Tuning a nanobody against a CaMKII association-domain protein

The target is a calcium/calmodulin-dependent protein kinase II association-domain protein from a Rhodospirillaceae bacterium.

Target sequence: MKAVEFAANWVGVVNKKSVTQILGLYSESATLLPTFSAVPAKGHNQIETYFRKLLSRDAVAVELDDGSVSVDDISANIRATYGTYTFLYSEQGVQKSFPARFTFVLDTDKLAPIIHHHSSLIPPSP

Starting nanobody, numbered sequentially along the chain: QVQLVESGGGLVQAEGSLRLSCLVSGDVDDYNSLGWYRQAPGKQREFVARIFDTDIIFYADSVRGRFTISKDNSKKTLYLQMGSLQPEDTAVYYCRLRSLRVYWGQGTQVTVSS

A model of the two together, with the target as the first chain:
Amino acid sequence: MKAVEFAANWVGVVNKKSVTQILGLYSESATLLPTFSAVPAKGHNQIETYFRKLLSRDAVAVELDDGSVSVDDISANIRATYGTYTFLYSEQGVQKSFPARFTFVLDTDKLAPIIHHHSSLIPPSP
Amino acid sequence: QVQLVESGGGLVQAEGSLRLSCLVSGDVDDYNSLGWYRQAPGKQREFVARIFDTDIIFYADSVRGRFTISKDNSKKTLYLQMGSLQPEDTAVYYCRLRSLRVYWGQGTQVTVSS
């Protein structure tokens, strides 16, 4: 899979709502700075806890902004893939959307290529 | 090659109903979501409704309660049942499929007269 296609793949995997498949994308020592928690998650146990909480919402999905994805070649096997996506979910019957910026640091030599994932809400206009 | 072909558009009076269809053909083994977007003259294309392969559904606020999205996987067809139509719903309606890539249909015109 090309690094430029990774974000679309990640979005598709998250939307299948299988925590096991999501963890299969993260290396065992990966760090996640997640969109909806102030606390970094290090390693599979903490990353699993985060995604189980995220996916416990009534209707949750993610949509990628296809025109937003960029890739930086850091080294022969390290890519930084970044862009924007939007989290969509319901709260008390009200649909909400949360645009966010992301960076994946990928080790392309690994089956579970994410070694670092940063995701943060897009700040409101000043 | 993935193809999306919309049908069912036309002219309808306000408060009327239409049902749009989108036939999906080609090599689409997995998809993440199917959806409807629309573009009125002089406006940007806007989201109308989306259904994920998990059957989770989202609507734009302007159509919630009036439009219903559904799909029939055996017929590879996406539907939009549009009720209580208003002149503001006049637009070209586009079908969208997301997999690793995004695919668009050619669009079908919906015109709502007062």

All structures and binding changes here are computational predictions from a model, and none has been measured.

The first design, N32D/D53W, is predicted to strengthen binding. In CDR1, D32 keeps the asparagine's hydrogen bond and packing with target N15, though it puts a negative charge near target E63. In CDR2, W53 gives up a salt bridge to target K16 and finds no steady partner here. These contacts don't explain the gain, but both mutations enter the baseline.

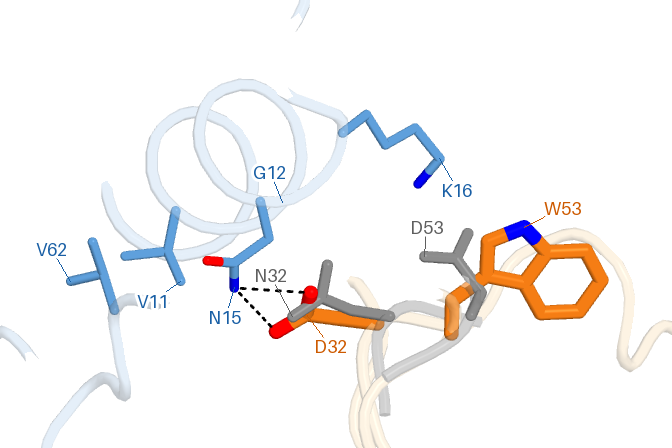
N32D/D53W near target N15 and K16, with old side chains gray, new ones orange and target residues blue. Each close-up shows one of several predicted models, with close polar atoms joined by dashes; only those that persist from model to model count as bonds in the text.

D32I/R101H is far less likely to bind, by the model, and has no reliable docked structure. Isoleucine cannot make the side-chain hydrogen bond to target N15, and a mostly neutral histidine is a poor substitute in the CDR3 salt bridge to target E5. Either loss could be responsible, and the baseline stands.

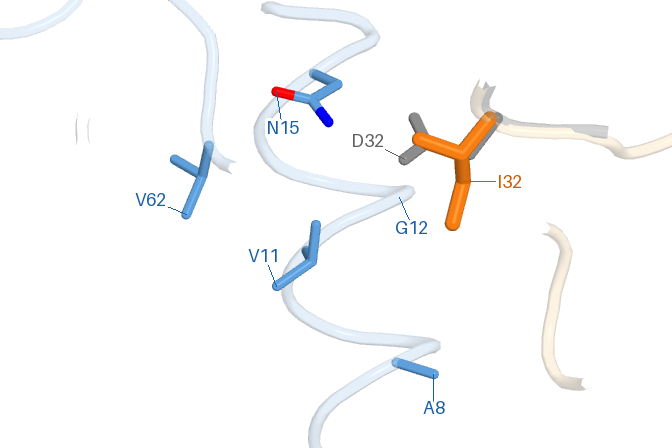
D32I, overlaid on the earlier pose, near target G12 and N15.

I56V is predicted to be neutral. Valine rests against target A59 just as isoleucine does, suggesting that this CDR2 contact can spare a carbon. With nothing gained, I56 stays.

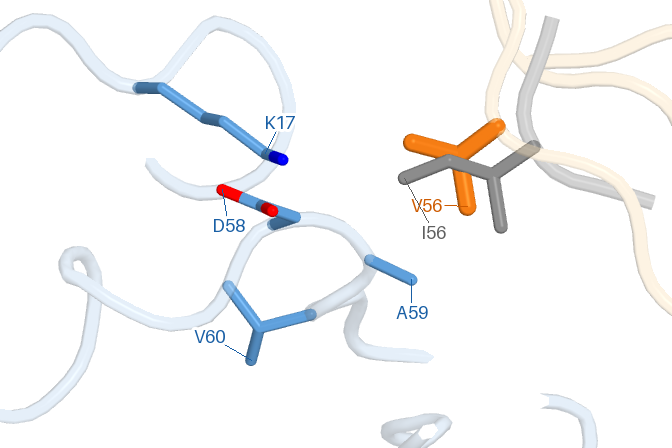
I56V beside target A59 and V60.

With R96K/R98N, the complex is predicted to be strongly destabilized. Both CDR3 arginines form salt bridges to target E63 and D66 in the baseline. The binder's K96 keeps those bridges, but N98 only grazes the two acids and loses the packing on target L64. That points to position 98, although the mutations are not separated here. Neither is kept.

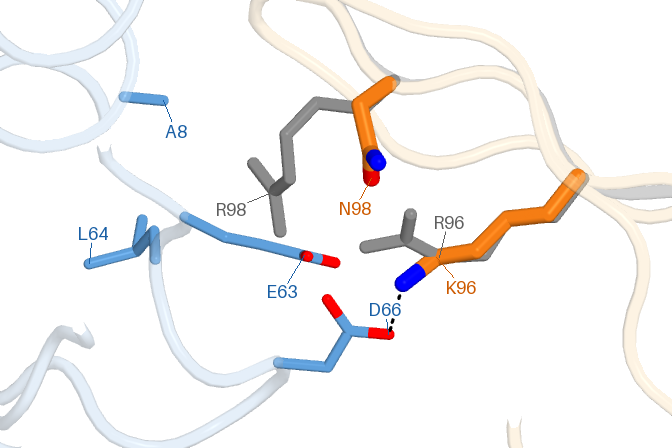
R96K/R98N facing target E63, L64 and D66.

D32G/I56N is expected to reduce affinity sharply and is discarded. The model cannot place this nanobody with confidence. Glycine removes the side chain that meets target N15, while asparagine brings a polar group to the nonpolar contact with target A59, so both are plausible culprits.

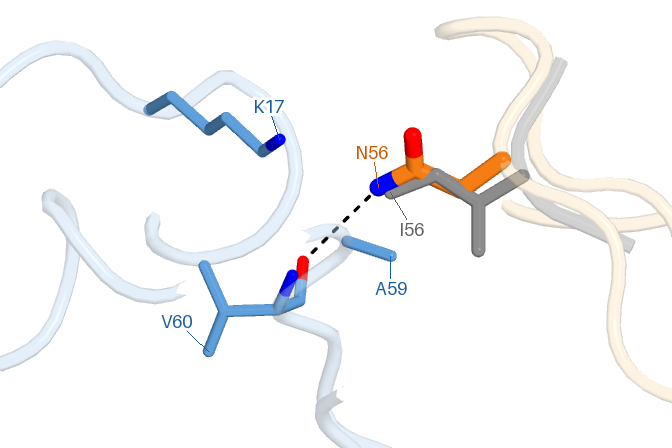
I56N near target A59 and V60.

Next comes F58Y/Y59W, which is predicted to stabilize the complex. The CDR2 ring at 58 still lies against target L88 and Q95, but it now also touches target A59, and its new hydroxyl hydrogen-bonds to the backbone of target A59 and Y89. W59 makes a backbone hydrogen bond with target Q95, which Y59 hardly reaches in the baseline. Adding polar anchors without losing the packing probably helps, and the pair is carried forward.

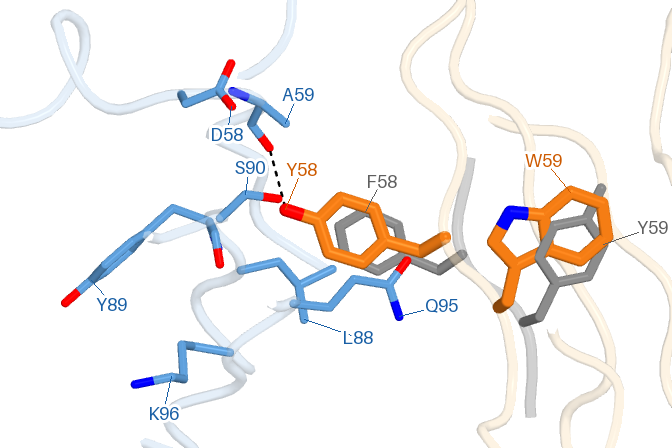
F58Y/Y59W among target A59, L88, Y89 and Q95.

R50E is predicted to be highly deleterious, and no dependable binding mode emerges. R50, in CDR2, packs against target E63 and forms a salt bridge with it. Reversing the charge presumably turns that attraction into repulsion. The baseline keeps its arginine.

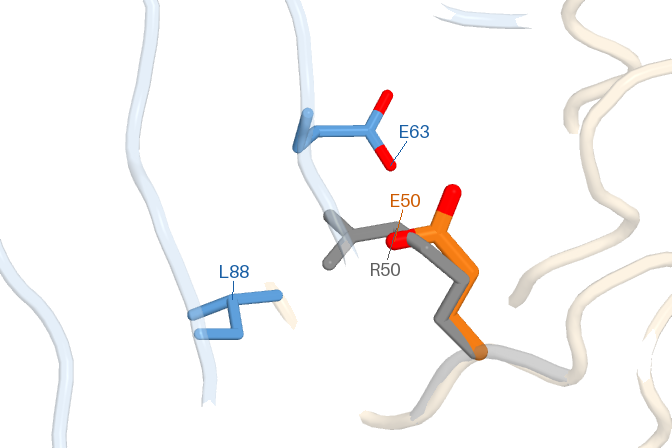
R50E, overlaid on the earlier pose, near target E63 and L88.

D32N/W59Y restores two starting residues and is predicted to weaken binding. N32 keeps the hydrogen bond to target N15, adds packing on target G12 and removes the like charge near target E63. Y59 loses the backbone hydrogen bond to target Q95, although the binder's I57 and R64 pick up bonds to that residue. The contacts give no clear reason for the decline. D32 and W59 remain.

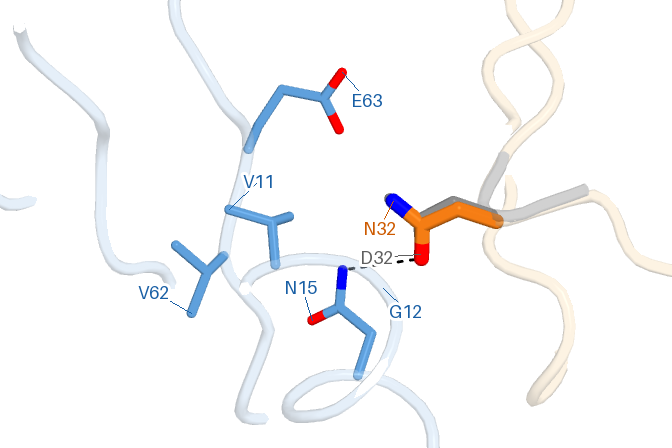
D32N near target G12, N15 and E63.

By the model, S33R/F52W is much less likely to bind, with no trustworthy pose to inspect. In the baseline, S33 sits at the edge of target E63 and F52 packs on target N15 and A61. Arginine might seem a good partner for the acid, but two larger side chains may crowd this patch. Both are dropped.

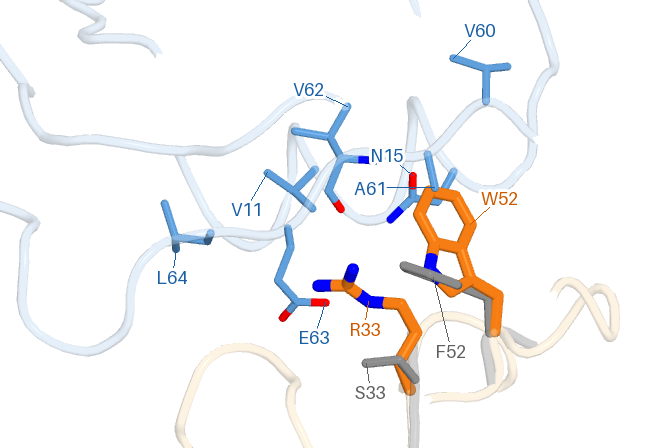
S33R/F52W, overlaid on the earlier pose, near target N15, A61 and E63.

R96Y is predicted to weaken binding severely. The salt bridges to target E63 and D66 disappear, and the tyrosine only brushes E63. A new hydrogen bond from the binder's R98 to the backbone of target L64 evidently cannot make up for that. This lone mutation suggests that position 96 needs its positive charge, and R96 stays.

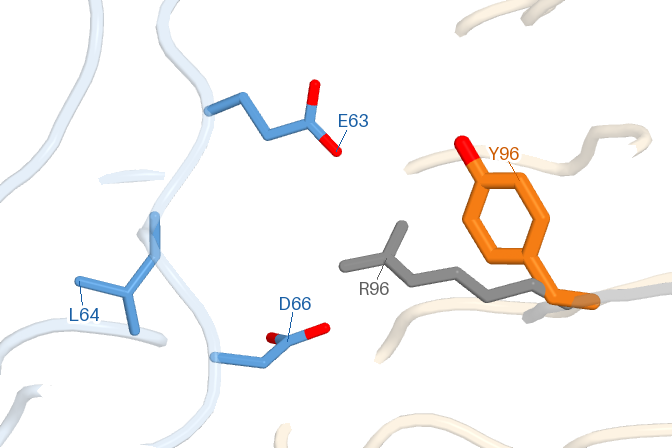
R96Y facing target E63 and D66.

For D32Y/V102Y, the model expects a large drop in affinity and settles on no clear pose. A bulky ring replaces the short side chain against target N15, and another replaces a CDR3 valine that scarcely meets target D66. Crowding at either site is possible. The baseline is unchanged.

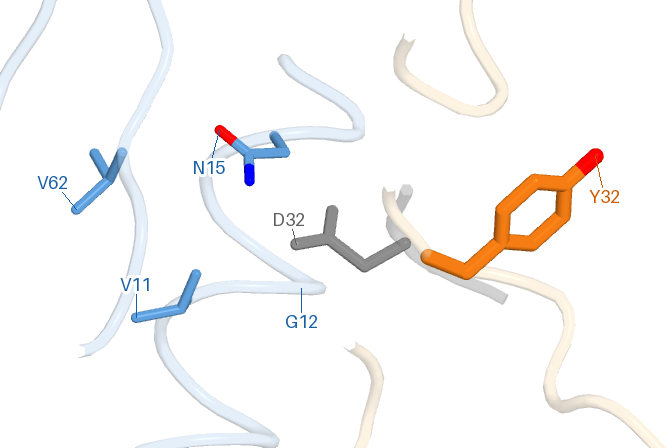
D32Y near target V11, G12 and N15.

R98F is predicted to destabilize the complex greatly, leaving its arrangement uncertain. Phenylalanine might preserve the packing on target L64, but it cannot form salt bridges with target E63 and D66. Charge seems to be the arginine's main contribution, and the mutation is set aside.

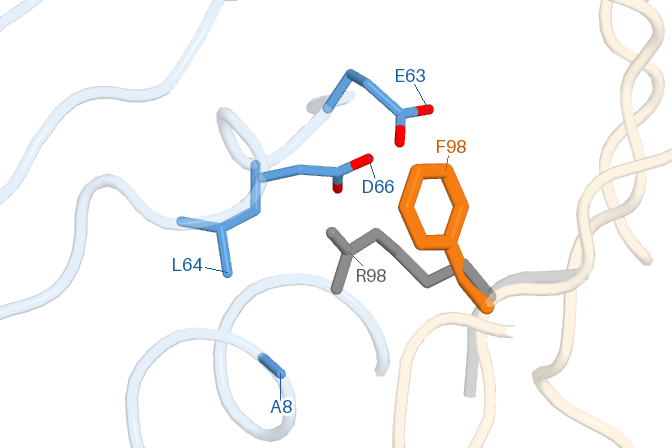
R98F, overlaid on the earlier pose, near target E63, L64 and D66.

R98S/L100F is also predicted to be strongly deleterious and is not kept. Serine removes the same salt bridges, while phenylalanine enlarges the CDR3 side chain lying on target A8 and N9. No credible pose results. Losing R98 could be enough to explain this, so we learn little about position 100.

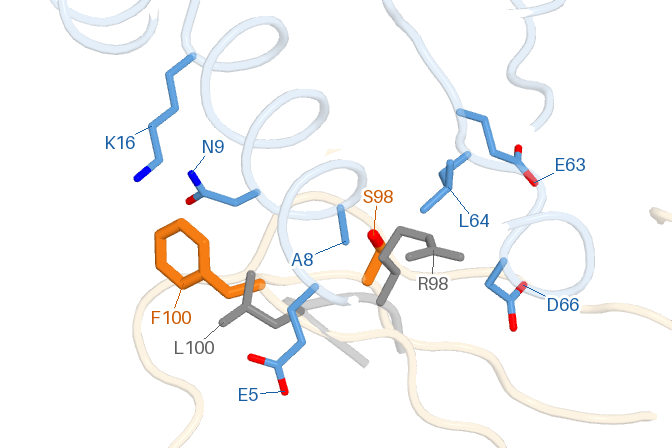
R98S/L100F near target A8, N9, E63 and D66.

D32L/W59N makes the nanobody far less likely to bind, by the model, again without a reliable structure. Leucine is close to aspartate in size but cannot hydrogen-bond to target N15 through its side chain. Asparagine removes the large ring at 59, which may help position the backbone against target Q95. The effects cannot be separated, and the baseline holds.

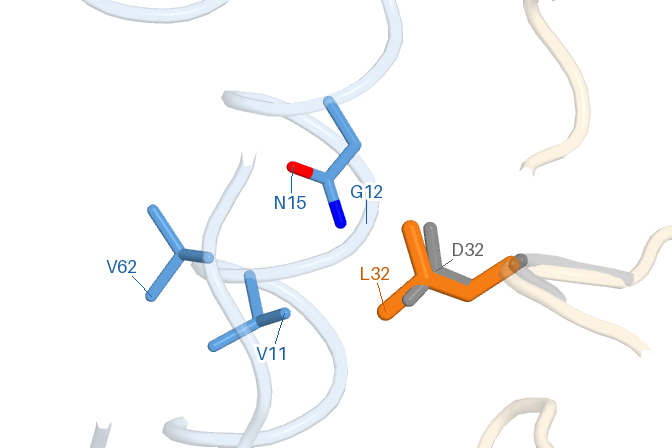
D32L, overlaid on the earlier pose, near target G12 and N15.

F52Y is expected to enhance affinity. The ring keeps its packing on target N15 and A61, and the added hydroxyl hydrogen-bonds to target E63. Elsewhere, the binder's D32 gains contact with target G12, and its framework R64 bonds to target Q95. The gain belongs to this single mutation, probably because it gives the acid another donor while preserving the ring's fit. Y52 joins the baseline.

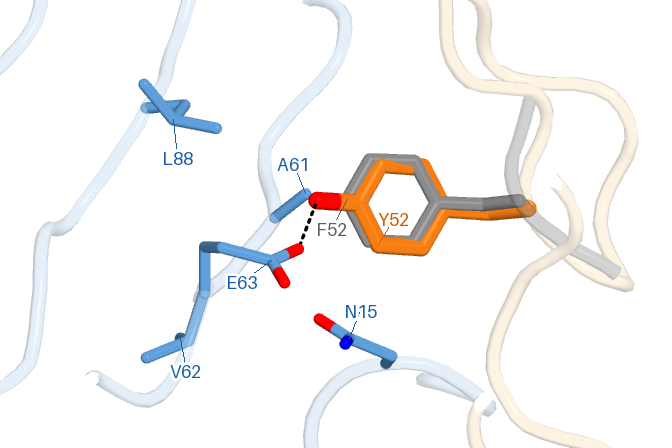
F52Y beside target N15, A61 and E63.

Y58R is predicted to reduce affinity. Arginine still packs on target L88 and Q95, but it trades the hydrogen bonds to the backbone of target A59 and Y89 for bonds to target S97 and the backbone of target K96. The newly gained contacts of binder D32 and R64 go too. The tyrosine's anchors appear to be worth more, and it stays.

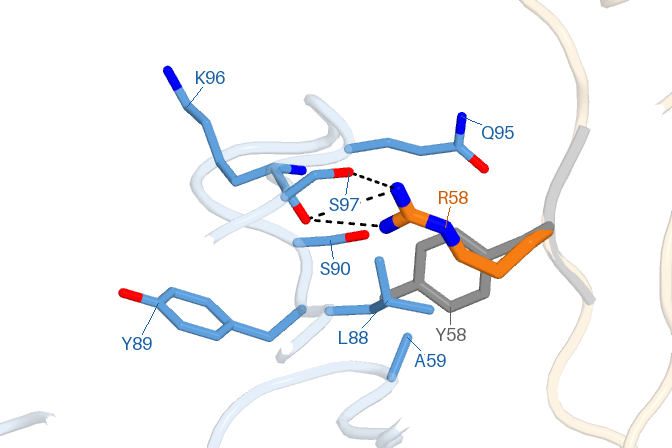
Y58R among target A59, L88, Y89, Q95, K96 and S97.

The best design overall carries N32D/F52Y/D53W/F58Y/Y59W. It is predicted to bind far more strongly than the starting nanobody, and its interface is modelled with confidence.

Final sequence: QVQLVESGGGLVQAEGSLRLSCLVSGDVDDYDSLGWYRQAPGKQREFVARIYWTDIIYWADSVRGRFTISKDNSKKTLYLQMGSLQPEDTAVYYCRLRSLRVYWGQGTQVTVSS

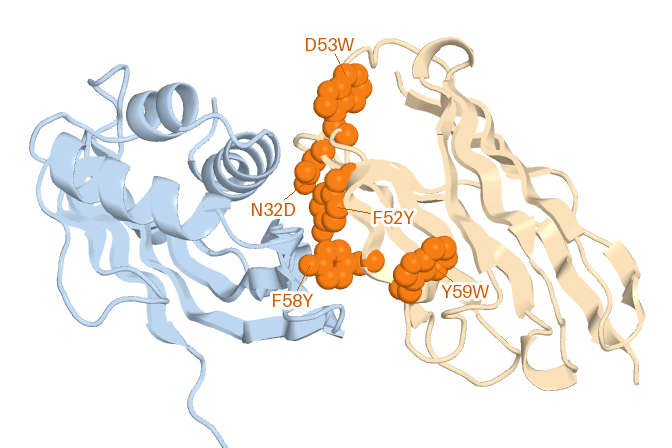
The final complex, with the target pale blue, the binder pale orange and the mutated side chains as orange spheres.

Above all, the predictions favor positive charge facing the target's E63 and D66, supplied by binder R50, R96 and R98. Replacing any one with an acidic or aromatic residue, as tried here, brings a large predicted loss. They also favor tyrosines at binder positions 52 and 58, where the rings pack while the hydroxyls reach target E63 and the backbone of target A59 and Y89. Arginine is a poorer fit at 58.

At binder position 32, the model leans toward a short polar side chain that hydrogen-bonds to target N15. Glycine and hydrophobic residues look best avoided there, though each was tried alongside another mutation. Tryptophans at 53 and 59, near target K16 and Q95, appear in the favored designs but were never tested alone. Position 56 accepts isoleucine or valine against target A59, and the best design retains L100 on target A8 and N9 and R101 paired with target E5. The predicted recipe is to keep the salt bridges, be wary of added bulk near target N15, and add hydroxyls where a well-packed ring has a polar partner within reach.